The target was the PaaI family thioesterase from Ignisphaera aggregans.

Target sequence: MSSDANSVIPPAMRNLLKIRDYREQHREKCISITLDVDPDVIDVRGNIHGSFIVLATIVAAENAAKMSIHEDEFLVAVNHSVNFLKQPETLSEIEISSCVSNRTDRLIYVTTTMSSLDTDIANSITIFIAEKFS

Starting nanobody, numbered sequentially along the chain: QLQLVESGGGLVQPGGSLRLSCAASGFLIIFYAMAWVRQPHGKGLEYIAQIYPDPDYKYYSDSVKGRFTISRDNAKNTLYLQMNSLKPEDTAMYYCAKSKPMEPGKIIYKGQGTQVTVSS

All structures and outcomes described here came from computed predictions, and none was measured.

## Step 1: Positions 52 and 102

The binder's tyrosine 52 and methionine 102 were both changed to phenylalanine. The variant was predicted to bind about as strongly as the starting design, which remained the reference. Without its hydroxyl, residue 52 lost a hydrogen bond to target Gln25 but lay against Gln25, Glu28 and Cys30. Phe102 covered the same target patch as methionine, Arg23 to Gln25 and Cys30 to Ser32, suggesting room there for a ring.

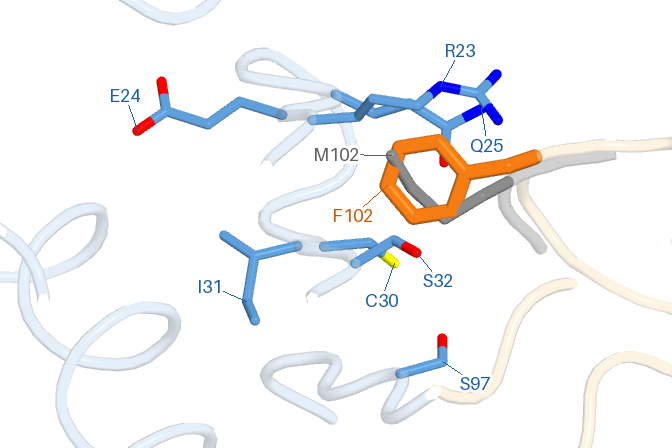
Methionine 102 (gray) to phenylalanine (orange), with target residues including Arg23, Gln25, Cys30 and Ser32 in blue. Dashes in these pictures mark polar contacts in a single prediction; the discussion ignores those that don't recur across predictions.

## Step 2: Positions 55 and 102

With proline 55 changed to serine and methionine 102 to isoleucine, the binder's predicted hold on the target was weaker. Pro55 had only grazed target Ser101, whereas Met102 had covered a broad patch. The variant could not be placed reliably, so its contacts offered no explanation. A side chain branched near the backbone may have fitted poorly at 102, or losing proline may have loosened its loop.

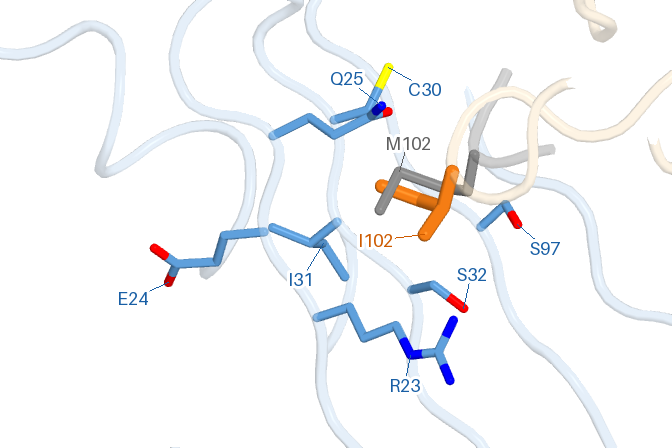
Methionine 102 to isoleucine, beside target Arg23 to Gln25 and Cys30 to Ser32.

## Step 3: Positions 57 and 106

The binder with tyrosine 57 changed to phenylalanine and lysine 106 to arginine was predicted to outbind the reference, and both substitutions were carried forward. Phe57 gave up a hydrogen bond to the backbone of target Arg27 but still rested on Arg27 and Glu28. Where Lys106 had lacked a steady partner, Arg106 formed a salt bridge with target Asp118. That pairing was a plausible source of the gain, although neither substitution was tested alone.

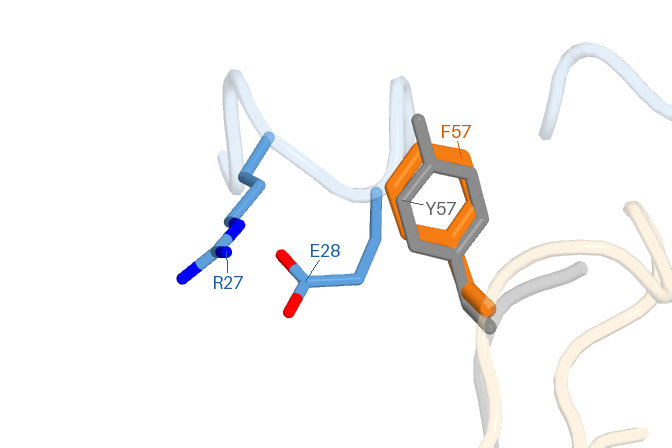
Tyrosine 57 to phenylalanine, with target Arg27 and Glu28.

## Step 4: Position 28

On changing leucine 28 to glutamine, the computed affinity rose, and the variant became the reference. Leucine had made no consistent contact, and glutamine only brushed target Asn83. A polar amide may have suited this peripheral position better than a hydrophobic group, but so slight a contact did not explain the gain.

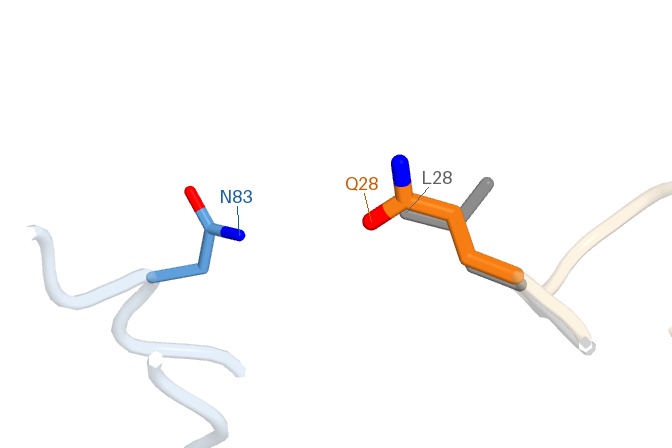
Leucine 28 to glutamine, near target Asn83.

## Step 5: Position 31

The phenylalanine 31 to glutamine variant was predicted to bind less strongly than the reference. The ring had lain across target strand residues Thr111, Asn123, Ser124 and Ile125. Glutamine stayed against Asn123 and hydrogen bonded to target Thr113 and the backbones of Thr112 and Ser124. Elsewhere, binder Ile30 reached target Ser101, and binder Arg106 lost its salt bridge. The new hydrogen bonds apparently could not repay the loss of broad aromatic packing.

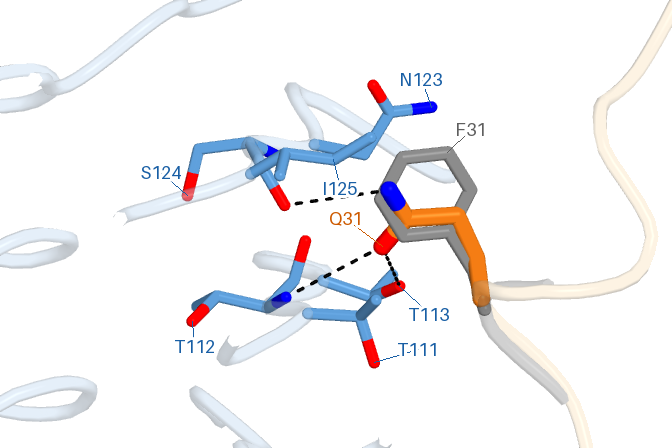
Phenylalanine 31 to glutamine, with target Thr111 to Thr113 and Asn123 to Ile125.

## Step 6: Position 53

In the proline 53 to glutamate variant, the modelled hold on the target was weaker. Both residues touched target Cys99, and the contact changes lay elsewhere. Binder Tyr32 and Lys98 gained interactions with target Asp120, while binder Ile30, Tyr59 and Lys100 lost interactions with target Thr111, Glu28 and Ser115, respectively. Proline's rigidity may have helped seat the binder.

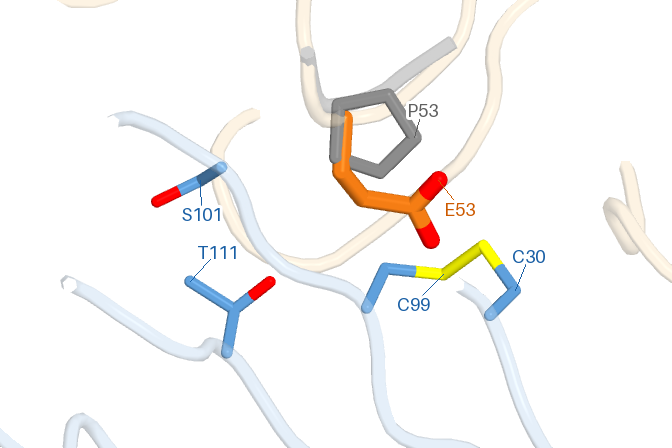
Proline 53 to glutamate, with target Cys30, Cys99, Ser101 and Thr111.

## Step 7: Position 30

The binder with isoleucine 30 changed to threonine roughly matched the reference in predicted binding, and the substitution was not kept. The smaller side chain only skimmed target Thr111, against which isoleucine had rested. Meanwhile, binder Tyr32 settled against target Thr113 and Asp120, and binder Lys98 formed a salt bridge with that aspartate. Either these changes balanced out or the Ile30 contact mattered little.

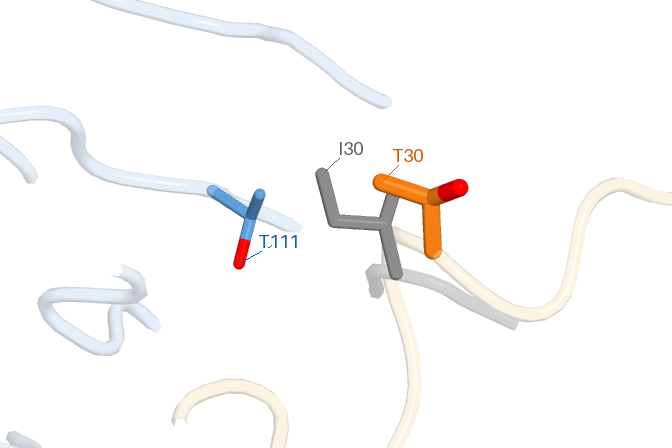
Isoleucine 30 to threonine, beside target Thr111.

## Step 8: Positions 31 and 32

With phenylalanine 31 and tyrosine 32 both changed to threonine, the predicted affinity fell. Thr31 kept target Thr111 and Asn123 and hydrogen bonded to Thr113, but no longer reached Ser124 or Ile125. Thr32 lost the tyrosine's hydrogen bond to target Asp120 and found no lasting partner. Salt bridges gained elsewhere, including binder Asp54 with target Lys29, seemingly could not offset the removal of both rings.

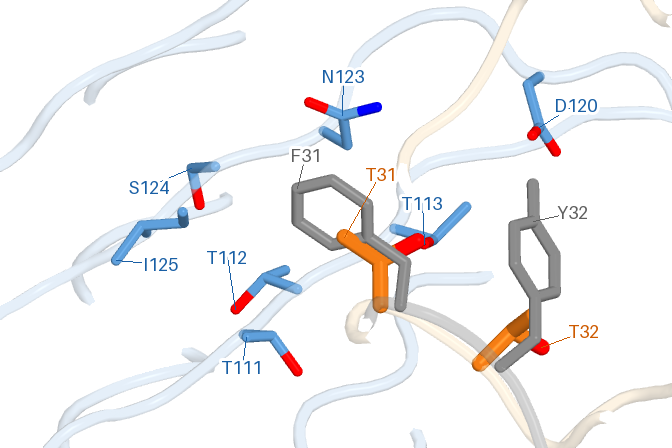
Phenylalanine 31 and tyrosine 32 to threonine, with target residues including Thr111, Thr113, Asp120 and Asn123.

## Step 9: Position 31

The phenylalanine 31 to aspartate variant was predicted to bind far less strongly than the reference. No dependable bound arrangement emerged, so its contacts were unknown. A short carboxylate would be expected to cover little of the surface the ring had occupied, and burying its charge among uncharged target residues would probably be costly.

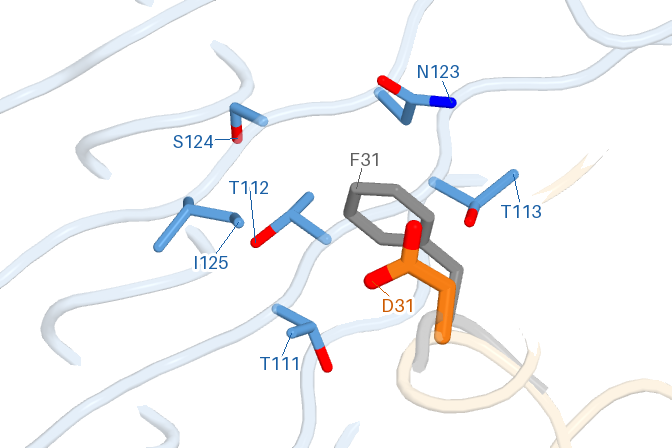
Phenylalanine 31 to aspartate, overlaid on the reference pose, with target Thr111 to Thr113 and Asn123 to Ile125.

## Step 10: Positions 32 and 59

After changing tyrosine 32 to arginine and tyrosine 59 to glycine, the computed hold on the target was weaker. Arg32 turned the hydrogen bond with target Asp120 into a salt bridge, but Gly59 surrendered both packing and a hydrogen bond at target Glu28. Among other shifts, binder Arg106 lost its bridge to target Asp118. Removing the Tyr59 side chain was a plausible cost, though its effect could not be separated from that of Arg32.

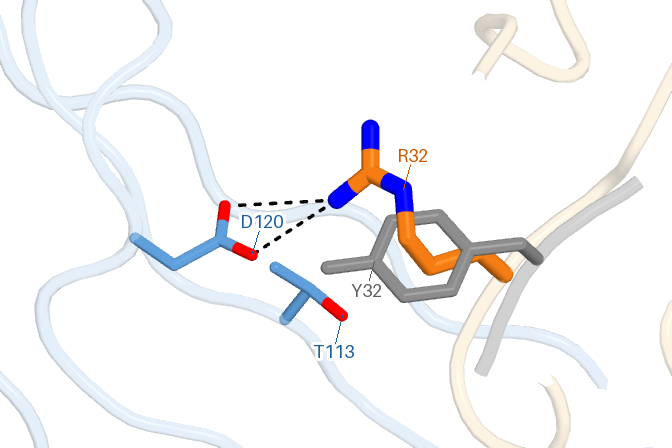
Tyrosine 32 to arginine, with target Thr113 and Asp120.

## Step 11: Positions 102 and 106

The binder with methionine 102 changed to phenylalanine and arginine 106 to tyrosine was predicted to outbind the reference and replaced it. Phe102 retained methionine's target partners, while Tyr106 exchanged the salt bridge with target Asp118 for a hydrogen bond and packing. Binder Tyr32 also closed against target Thr113 and Asp120 and hydrogen bonded to Asn123, although binder Ile30 left target Thr111 and binder Lys100 left target Ser115.

The rings may have offered a closer fit than the flexible chains they replaced. Phe102 had brought no net gain in step 1, but it had a different companion there, so neither substitution could take sole credit.

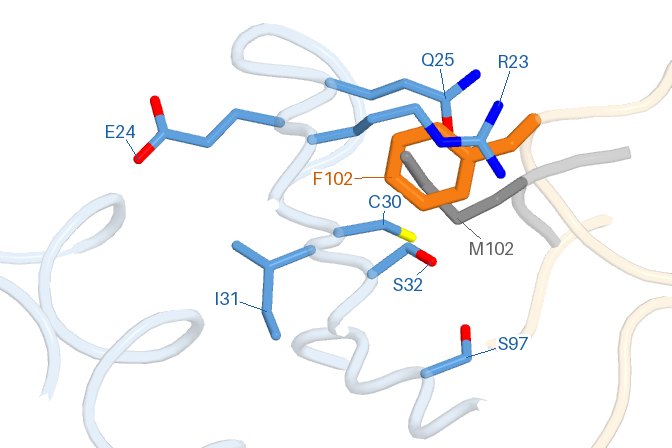
Methionine 102 to phenylalanine, beside target Arg23 to Gln25 and Cys30 to Ser32.

## Step 12: Position 100

With lysine 100 changed to tyrosine, the predicted affinity fell sharply. Lysine had formed salt bridges with target Glu95 and Asp118, whereas tyrosine offered hydrogen bonds to target Ser32 and Glu95. Binder Tyr32 also lost its bond to target Asn123. So large a loss from a single substitution suggested that these acidic residues needed a positive partner at this position.

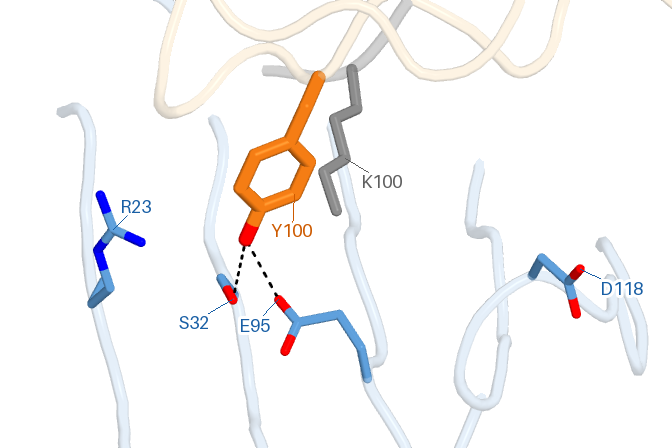
Lysine 100 to tyrosine, with target Arg23, Ser32, Glu95 and Asp118.

## Step 13: Positions 31 and 32

The variant combining phenylalanine 31 to glutamate with tyrosine 32 to lysine was computed to bind far less strongly than the reference. Together, the rings had covered target Thr111, Thr113, Asp120 and Asn123 to Ile125. The variant's placement was too uncertain to assign contacts. The result echoed step 9 and was consistent with poor tolerance of an acid at 31, although Lys32 may have contributed.

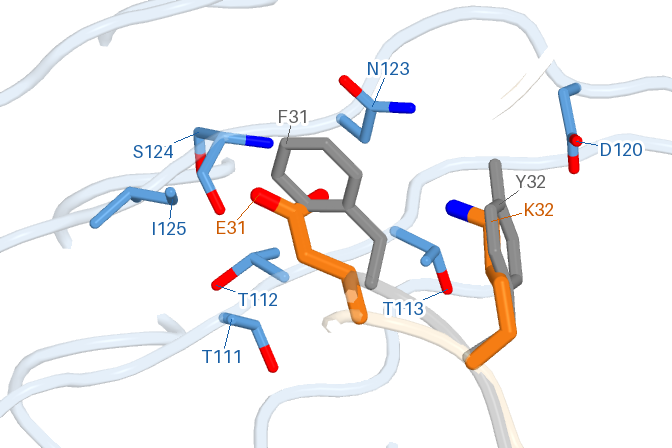
Phenylalanine 31 to glutamate and tyrosine 32 to lysine, overlaid on the reference pose near target Thr111, Thr113, Asp120 and Asn123.

## Step 14: Positions 53 and 57

With proline 53 changed to serine and phenylalanine 57 to tryptophan, the modelled hold was much weaker. Ser53 made only glancing contact with target Cys99, Ser101 and Thr111, where proline had sat against Cys99. Trp57 stayed on target Arg27 and Glu28 and added a hydrogen bond to the Arg27 backbone. Binder Glu103 lost its salt bridge with target Arg23. As in step 6, removing proline may have disturbed the loop, but the bulkier tryptophan could also have been responsible.

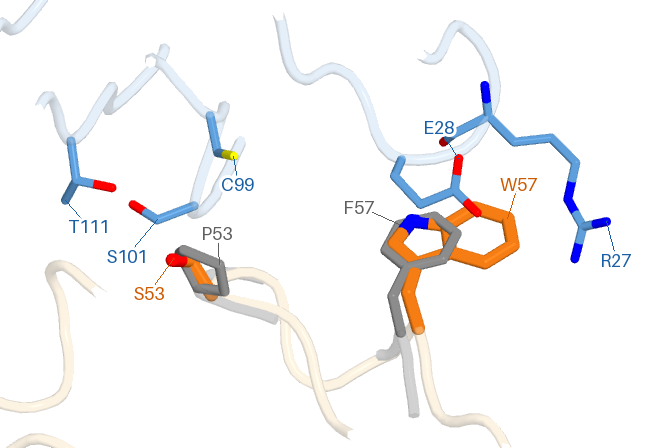
Proline 53 to serine and phenylalanine 57 to tryptophan, with target Arg27, Glu28, Cys99, Ser101 and Thr111.

## Step 15: Positions 31 and 57

The binder with phenylalanine 31 changed to threonine and phenylalanine 57 to tyrosine was predicted to underperform the reference by a wide margin. Thr31 touched target Thr111, Asn123 and Ile125 but missed Ser124. Tyr57 regained its hydrogen bond to the backbone of target Arg27, and binder Tyr106 gained one to that of target Leu117. Given the earlier results at 31, the missing ring was the likelier cause.

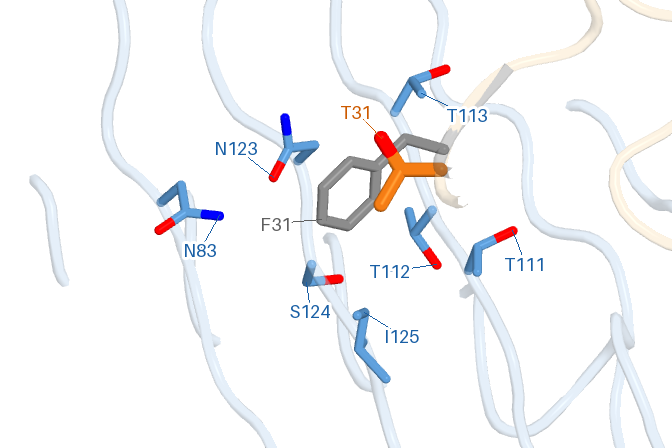
Phenylalanine 31 to threonine, with target residues including Thr111, Asn123, Ser124 and Ile125.

## Step 16: Positions 57 and 102

On changing phenylalanine 57 to methionine and phenylalanine 102 to valine, the computed affinity dropped steeply. Met57 kept target Arg27 and Glu28. Val102 made a backbone hydrogen bond to target Gln25 but fell short of Arg23 and Glu24. Binder Tyr32, Tyr52 and Tyr59 also lost interactions. Together with step 2, this suggested that branched aliphatic residues suited position 102 poorly, though both steps included another substitution.

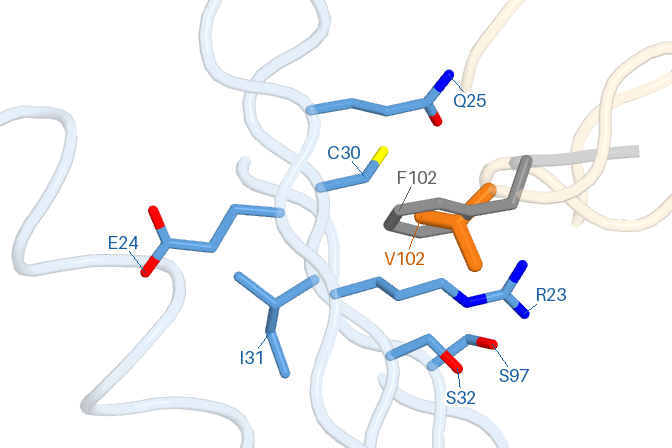
Phenylalanine 102 to valine, beside target Arg23 to Gln25 and Cys30 to Ser32.

## Step 17: Position 31

The phenylalanine 31 to leucine variant was predicted to bind far less strongly than the reference. Leucine preserved contact with target Thr111, Asn123 and Ile125 and lost only Ser124, a small change for so large a penalty. Hydrophobicity alone therefore seemed insufficient, and the flat face of the ring was probably what suited these strands.

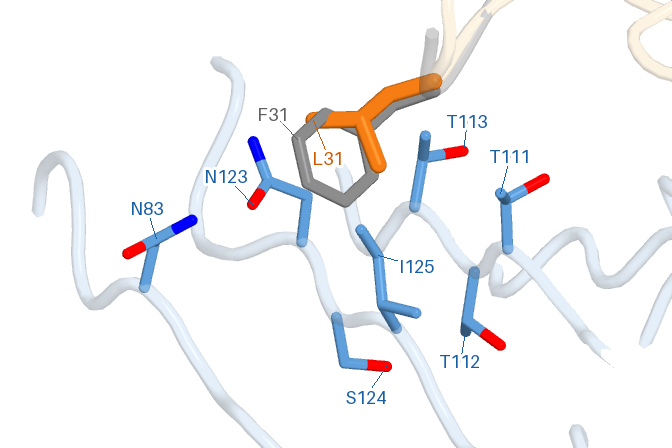
Phenylalanine 31 to leucine, with target residues including Thr111, Asn123, Ser124 and Ile125.

## Step 18: Positions 31 and 57

With phenylalanines 31 and 57 both changed to tyrosine, the predicted hold on the target was weaker. Both rings kept their partners, and hydrogen bonds formed from Tyr31 to target Asn83 and from Tyr57 to the backbone of target Arg27. However, binder Tyr59 and Pro101 lost their packing against target Glu28 and Cys30, respectively, perhaps because the hydroxyls shifted the binder. The loss was smaller than in step 15, which differed only at 31, so tyrosine appeared better tolerated there than threonine.

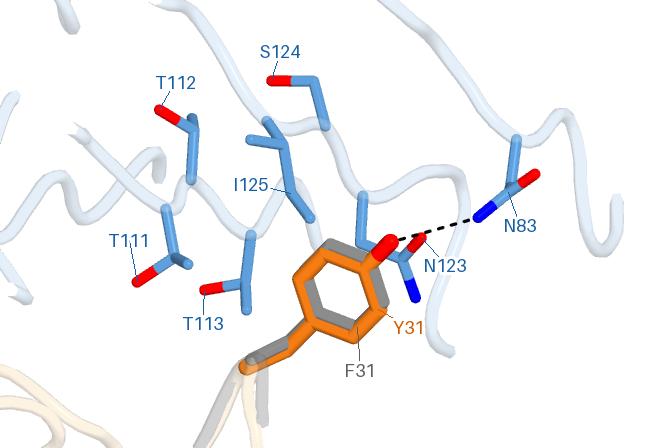
Phenylalanine 31 to tyrosine, with target residues including Asn83, Thr111, Asn123 and Ile125.

## The best design

The variant from step 11 ranked highest, with predicted binding far better than the start and an interface modelled with moderate confidence. Its net substitutions were leucine 28 to glutamine, tyrosine 57 to phenylalanine, methionine 102 to phenylalanine and lysine 106 to tyrosine.

Final sequence: QLQLVESGGGLVQPGGSLRLSCAASGFQIIFYAMAWVRQPHGKGLEYIAQIYPDPDFKYYSDSVKGRFTISRDNAKNTLYLQMNSLKPEDTAMYYCAKSKPFEPGYIIYKGQGTQVTVSS

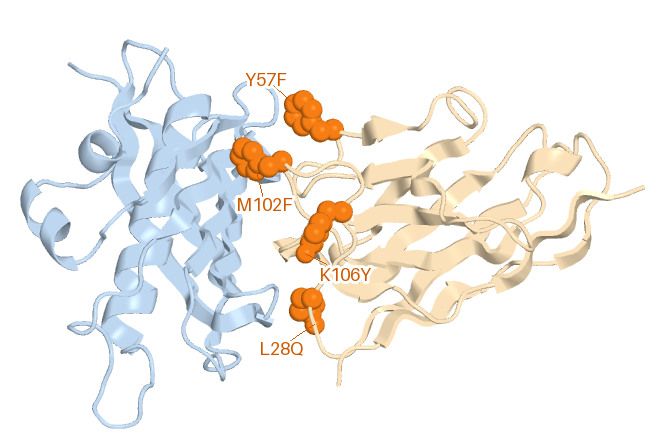
The whole final complex, with the target in pale blue, the binder in pale orange and side chains that differ from the start as orange spheres.

## What the predictions favored

The clearest preferences were for binder Phe31 lying across target Thr111 and Asn123 to Ile125, a positive Lys100 paired with target Glu95 and Asp118, and a rigid Pro53 against target Cys99. Each was supported by a single substitution, as was glutamine over leucine at binder position 28.

Paired substitutions gave less direct support for aromatic residues around these anchors. The favored binder placed Phe102 over target Arg23 to Gln25 and Cys30 to Ser32, and Phe57 on the target's Arg27 and Glu28. Its Tyr32, Tyr59 and Tyr106 combined packing with hydrogen bonds at target Asp120, Glu28 and Asp118, respectively.

The predictions argued against acidic or other nonaromatic residues at binder position 31, removing the charge at 100, replacing Pro53 and, more tentatively, valine or isoleucine at 102. They favored preserving broad ring contacts, since added hydrogen bonds repeatedly failed to make up for lost packing.